Q: A valine on a strand of the target, a peptidase S9 prolyl oligopeptidase catalytic domain-containing protein, meets this nanobody through both backbone and side chain. What surrounds it?

Target: MFYQILVGSSMGGWLMLLVALARPEKIAALVGVAPAADHFVTVFNELPLEEKKSAEEKDEWKLASKYSEEGFYTIPYSFIKEAENHCLLNSPIPITSPIRLIHGMKDEEVPWHVSMQIADRVLSTDVDVILRKHGLHRMSEKDDIKLLVYTIDDLIDKLTTLG

Starting nanobody: EVQLVESGGRLVRTGGSLRLSCAASGFTGGINKMGWFRQAPGKEREVVAAIFWSDGTAWHADFVKGRFTISRDNAKNTVYLQMNSLKPEDTAVYYCAALISITPDTGLRQLYWGQGTQVTVSS

The predicted pose of the binder on its target:
């Protein structure tokens, strides 16, 4: 197979976009699942000022998540400051390859409108967004998995046909 | 470099059985999912079955339900497709596919493919 397809979930969806920007000639297509573009920066900036100051002083921010055994993820403040340099959603994203985005509307960690923002900002004209009305952040129910598999299958067929 | 090596494709008669294997090697990140696709001459590629590497949960396409079974050997990084009650319409090149993490613990993965193995089912 000559086509490189990246599949990024949550933070991996943000990293997927950054890699595609850095290596556009090597990436044939992208599939994002609940992609968390700019998400850590956005959530952090919406915190009350006291919480922001505490995170800076301690170099530690506890982001609540039901997907963590502890009930939260611990994120260094230094990571947030570096992540500010890699935000994508407030300007055009010069990715022109095919993109597929899958997002659950019941996602309590990454709002589904982030996928709509990504679709709006990329320069690609081959972008589909599929929203699952009752889908959760992990998108791990059997029907969600089937959707991912068929999305990849359809994308591969398009790449081989355009060939 | 990542390699997926399929084996087991051959000519069999209608009603026969066949077992395909695919071994993954050369990866530094973890395997997330593996699966099988097929493409018959003049037809679109279609997904046959997939398996989650973490817990072995399997999914099978409706057109092979009850006839094909995907499985894995975690220690050998190998996925299998047991194909029973074969029909002429199962004739195709079968491709192994794997989603493999590029960087640990980030959710960023790449799709890799094998070169395919030919399965031919005669009347």

A: That is target Val7, numbering sequentially along each chain. The binder's CDR3 forms backbone hydrogen bonds with target Ile5, Val7, Ser9 and Gly12, while CDR1, CDR2 and the framework cover the target helix around Ile145 to Ile156. All structures and shifts in binding here come from computation, not measurement.

Q: What do Phe52Leu and Thr103Asp do for the binder?

A: The variant is a better predicted binder and becomes the current lead. In CDR2, Phe52 rests on target Ile145, whereas Leu52 only grazes it. Binder Thr57 now reaches that residue, and Trp59 gains target Lys142 and Val149, so the smaller leucine may let its neighbors settle. Asp103 in CDR3 brushes target Leu15, and neither change can be credited alone.

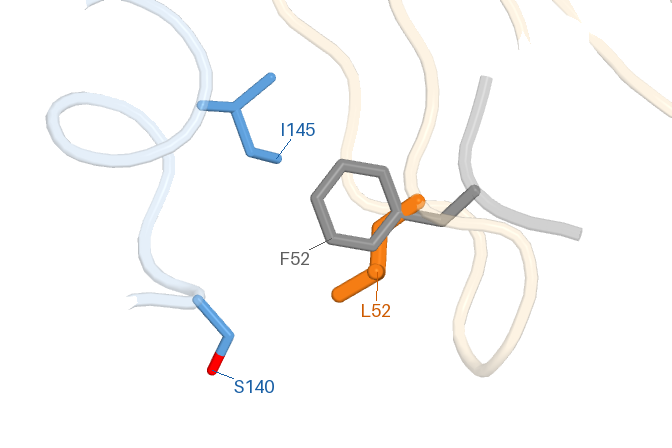
Phe52Leu beside target Ser140 and Ile145, with the old side chain gray, the new one orange and target residues blue. Only one of the repeated predictions is pictured each time, with dashes for its possible hydrogen bonds; a bond that most other predictions lack is treated as absent in the text.

Q: What about adding Thr57Ser, Leu99Trp, Leu108Trp and Leu111Phe?

A: This comes out far behind in the prediction and is dropped. In the lead, these CDR3 leucines cover target Ile5, Leu6 and Val7. Bulky rings may not fit there, but the variant cannot be placed reliably, so its contacts are unknown.

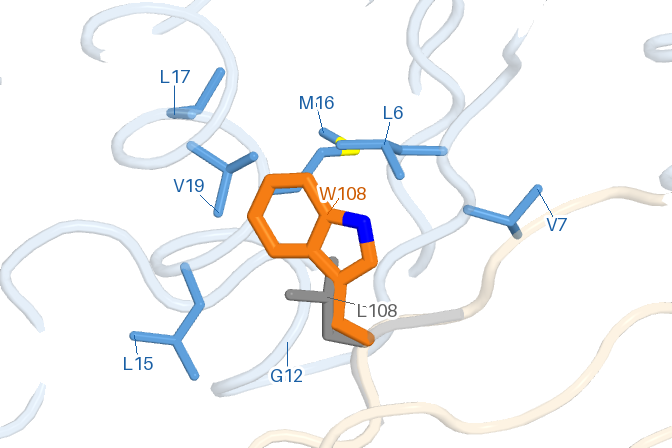
Leu108Trp laid onto the earlier design's pose, near target Leu6, Leu15 and Met16.

Q: And Leu108Ile alone?

A: It scores above the current lead and is kept. Ile108 retains target Leu6, Leu15 and Met16 and adds Gly12, suggesting that its branching suits this hydrophobic hollow between strand and helix. Binder Leu99 also gains target Ile152, although Thr106 leaves target Met11.

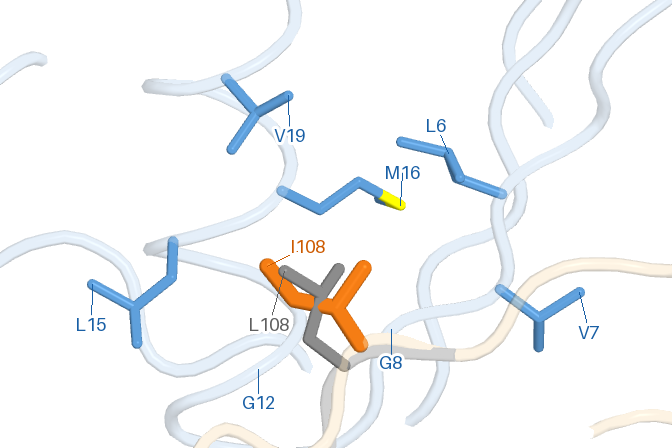
Leu108Ile among target Leu6, Gly12, Leu15 and Met16.

Q: How do Asn32Tyr, Lys33Leu, Thr57Ile and Arg109Tyr fare?

A: Together they are predicted to stabilize the complex, and all carry forward. In CDR1, Tyr32 lies on target Leu148, where asparagine makes no lasting contact, and position 33 moves from that leucine to target Val149. Ile57 keeps target Ile145 but loses Lys142. Tyr109 preserves the backbone bond to target Val7 while giving up arginine's bond to Ser9. More hydrophobic cover for the helix plausibly helps, though the credit belongs to the group.

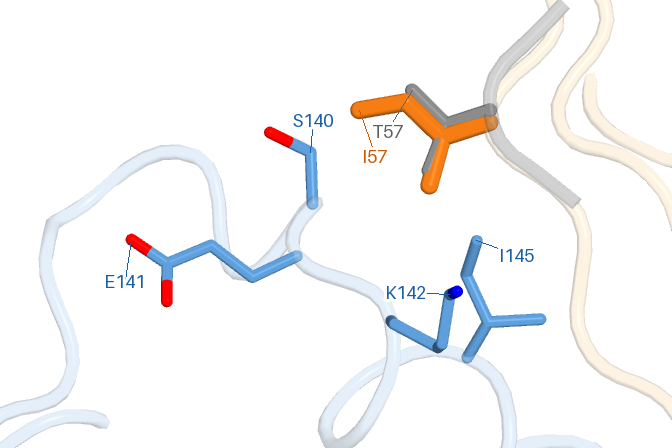
Thr57Ile near target Lys142 and Ile145.

Q: What follows from Tyr32Asn with Ile57Phe?

A: A far poorer predicted binder, so the lead stands. Asn32 lets go of target Leu148. Phe57 touches target Lys142 and Ile145, but binder Trp59 loses both. The missing tyrosine, crowding by the new ring, or both could be responsible.

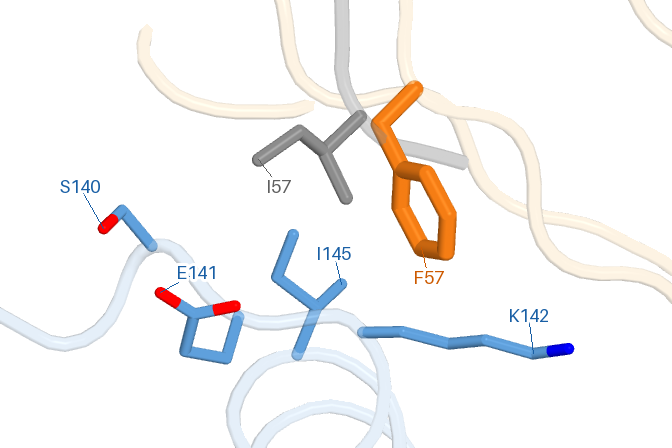
Ile57Phe near target Lys142 and Ile145.

Q: What does Leu111Ile do?

A: It scores about level with the lead and is not adopted. Ile111 still lies against target Ile5, though without the backbone bond, and trades target Ile156 for Ile152. The new packing may offset those losses.

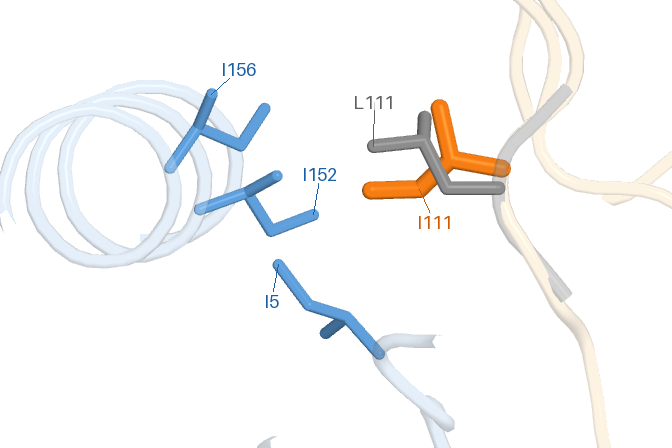
Leu111Ile with target Ile5, Ile152 and Ile156.

Q: And Leu52Lys, Ile57Leu, Leu99Phe and Leu111Val together?

A: That variant is expected to be a much weaker binder. Lys52 only skims target Ser140, Val111 falls short of target Ile156, and Phe99 reaches target Leu148 as binder Tyr32 loses it. Leu57 adds target Glu141 and Lys142. An unpaired charge or competition between the rings might outweigh the added contacts.

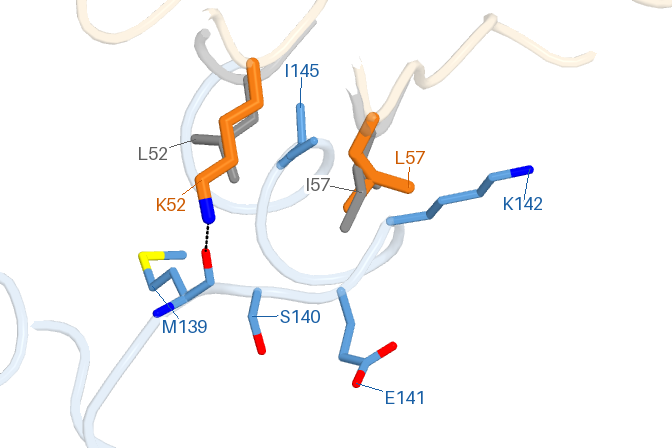
Ile57Leu and Leu52Lys near target Ser140, Glu141, Lys142 and Ile145.

Q: How does Tyr109Phe compare?

A: The prediction is essentially unchanged, and tyrosine stays. Both residues bond to target Val7 through the backbone, so the hydroxyl appears dispensable.

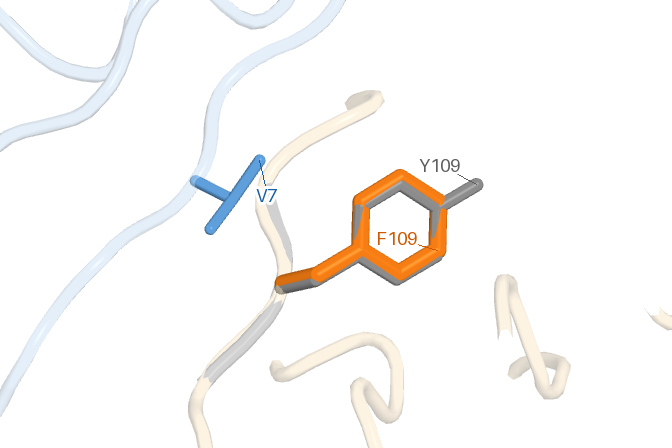
Tyr109Phe beside target Val7.

Q: Suppose Gly30Arg, Pro104Glu and Ile108Leu accompany Tyr109Phe?

A: The variant roughly ties with the current lead, which remains. Binder positions 30 and 104 have no stable target contact before or after, which may be why they accept charges. Leu108 loses target Gly12, and Phe109 keeps the backbone bond.

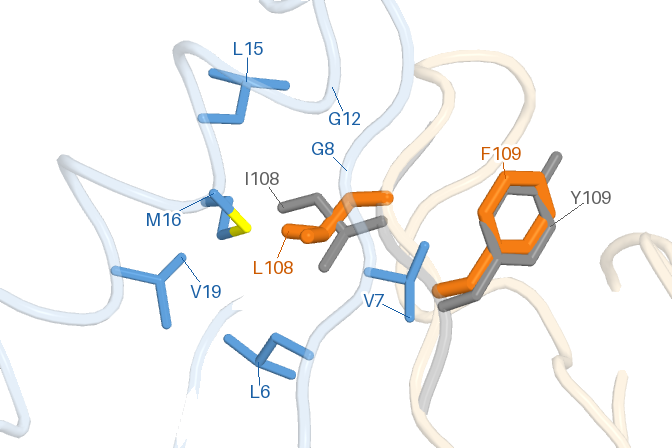
Ile108Leu and Tyr109Phe near target Leu6, Val7, Gly12 and Met16.

Q: What of Tyr32Asp, Leu52Met, Ile108Leu and Tyr109Arg?

A: They are predicted to destabilize the complex greatly. Asp32 abandons target Leu148, a poor partner for a carboxylate, Met52 shifts to target Ile145, and Leu108 holds only target Met16. Arg109 regains target Ser9, but framework Arg45 loses its salt bridges to target Asp153 and Asp157. The disturbance is too widespread to assign to one change.

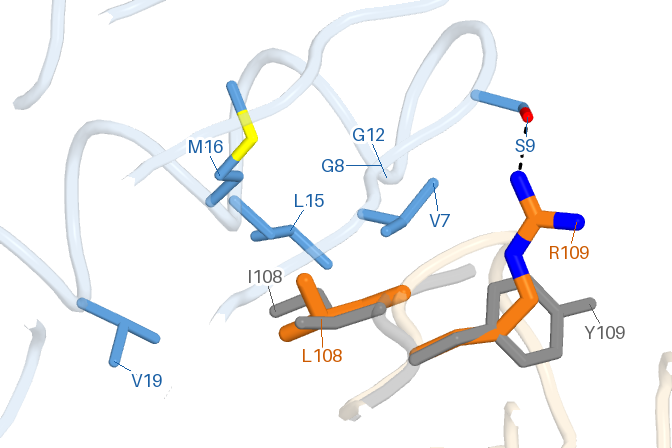
Ile108Leu and Tyr109Arg near target Val7, Ser9, Leu15 and Met16.

Q: And restoring the starting residues with Leu33Lys and Tyr109Arg?

A: This scores far below the lead. Lys33 returns from target Val149 to Leu148, which binder Tyr32 loses, and Arg109 again bonds to target Ser9. At least one of these positions seems to prefer an uncharged residue, perhaps because charge is costly beside a hydrophobic surface.

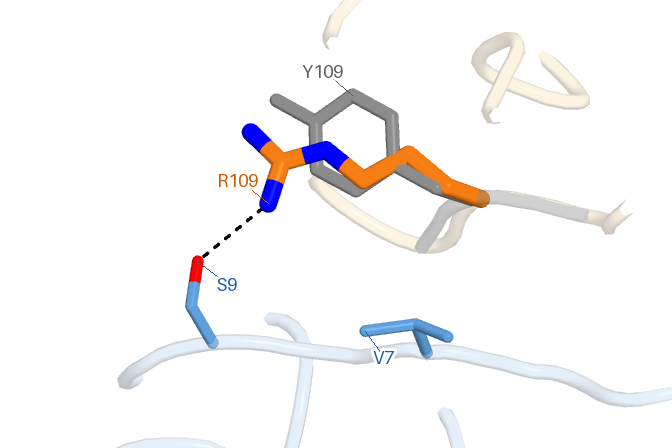
Tyr109Arg beside target Val7 and Ser9.

Q: What happens with Leu99Asn and Asp105Lys?

A: The pair comes out behind in the prediction. Leu99 sits against target Val7 and Ile152, which polar asparagine hardly reaches. Position 105 grazes target Met11 either way, but neighboring Thr106 loses its backbone bond to target Gly12. Lost hydrophobic packing is a likely cause, though the charge reversal may contribute.

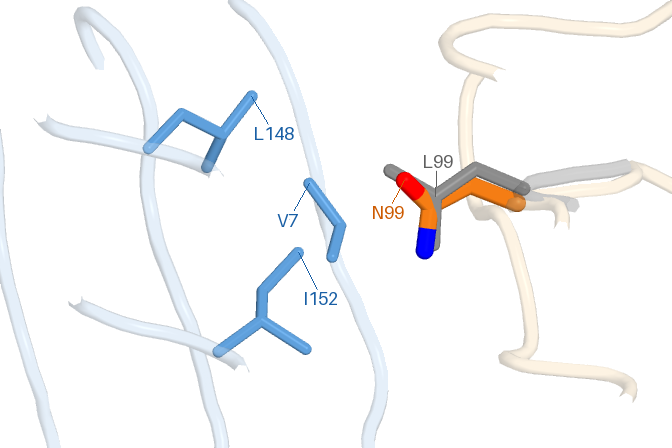
Leu99Asn with target Val7, Leu148 and Ile152.

Q: What about Ile108Leu by itself?

A: Predicted binding holds about steady, and isoleucine stays. Leu108 loses target Gly12, and binder Leu111 slips off target Ile156. Isoleucine's earlier advantage thus seems to depend on the surrounding sequence, and the contacts do not explain why.

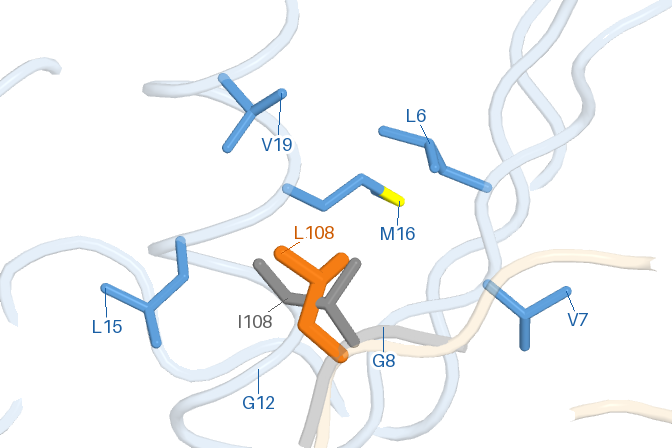
Ile108Leu among target Leu6, Gly12, Leu15 and Met16.

Q: And Leu52Met alone?

A: It comes out about even in the prediction and is not kept. Met52 holds target Ser140 and adds Ile145, while binder Tyr32 loses target Leu148. Losing that tyrosine contact is therefore not always costly.

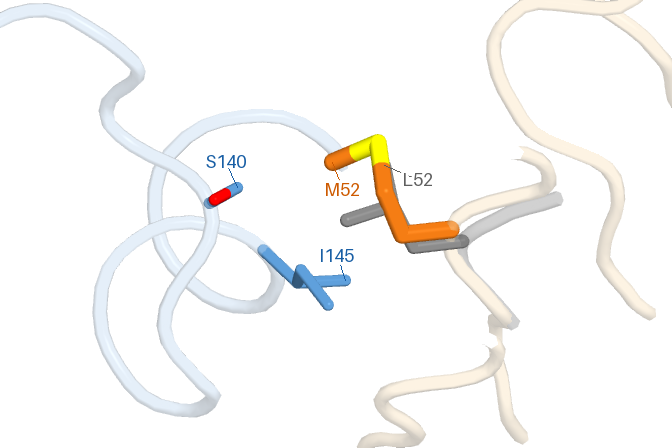
Leu52Met beside target Ser140 and Ile145.

Q: How does Ala58Gln do with Tyr109Phe?

A: It is expected to bind about as well as the lead, which stays. Position 58 in CDR2 only brushes target Lys142 with either side chain, and Phe109 maintains the backbone bond to target Val7.

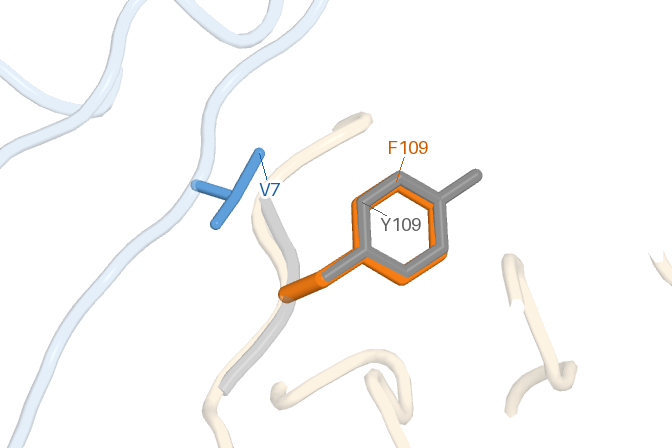
Tyr109Phe next to target Val7.

Q: Which design is best overall?

A: The current lead, carrying Asn32Tyr, Lys33Leu, Phe52Leu, Thr57Ile, Thr103Asp, Leu108Ile and Arg109Tyr. It is a far better predicted binder than the start, with a confidently modelled interface.

Its sequence: EVQLVESGGRLVRTGGSLRLSCAASGFTGGIYLMGWFRQAPGKEREVVAAILWSDGIAWHADFVKGRFTISRDNAKNTVYLQMNSLKPEDTAVYYCAALISIDPDTGIYQLYWGQGTQVTVSS

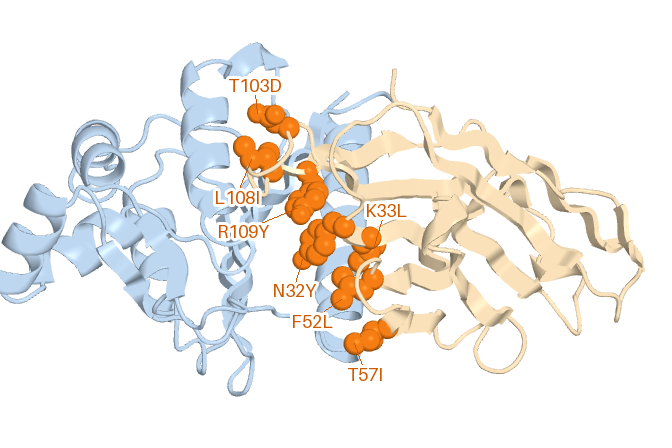
The whole final complex, with the target pale blue, the binder pale orange and side chains that differ from the start as orange spheres.

Q: What does this target want from a binder?

A: The predictions favor a CDR3 that pairs its backbone with the target from Ile5 to Gly12 and carries medium-sized aliphatic side chains: leucine at 99, and leucine or isoleucine at 108 and 111. Tyrosine and phenylalanine serve about equally at 109.

Along the target helix, they favor binder Tyr32, Leu33 and Ile57 as a group, over target Leu148, Val149 and Ile145, with leucine or methionine at binder position 52. The binder's Trp59, Phe37, Val47 and Trp113 also cover that helix, and Arg45 pairs with its aspartates, though no variant tests these residues.

The predictions disfavor combinations that put large rings at binder positions 57, 99, 108 or 111, or polar and charged residues at 32, 33, 52, 99 or 109, although individual blame stays uncertain. Charge appears better tolerated away from the contact surface, as at binder positions 30 and 104.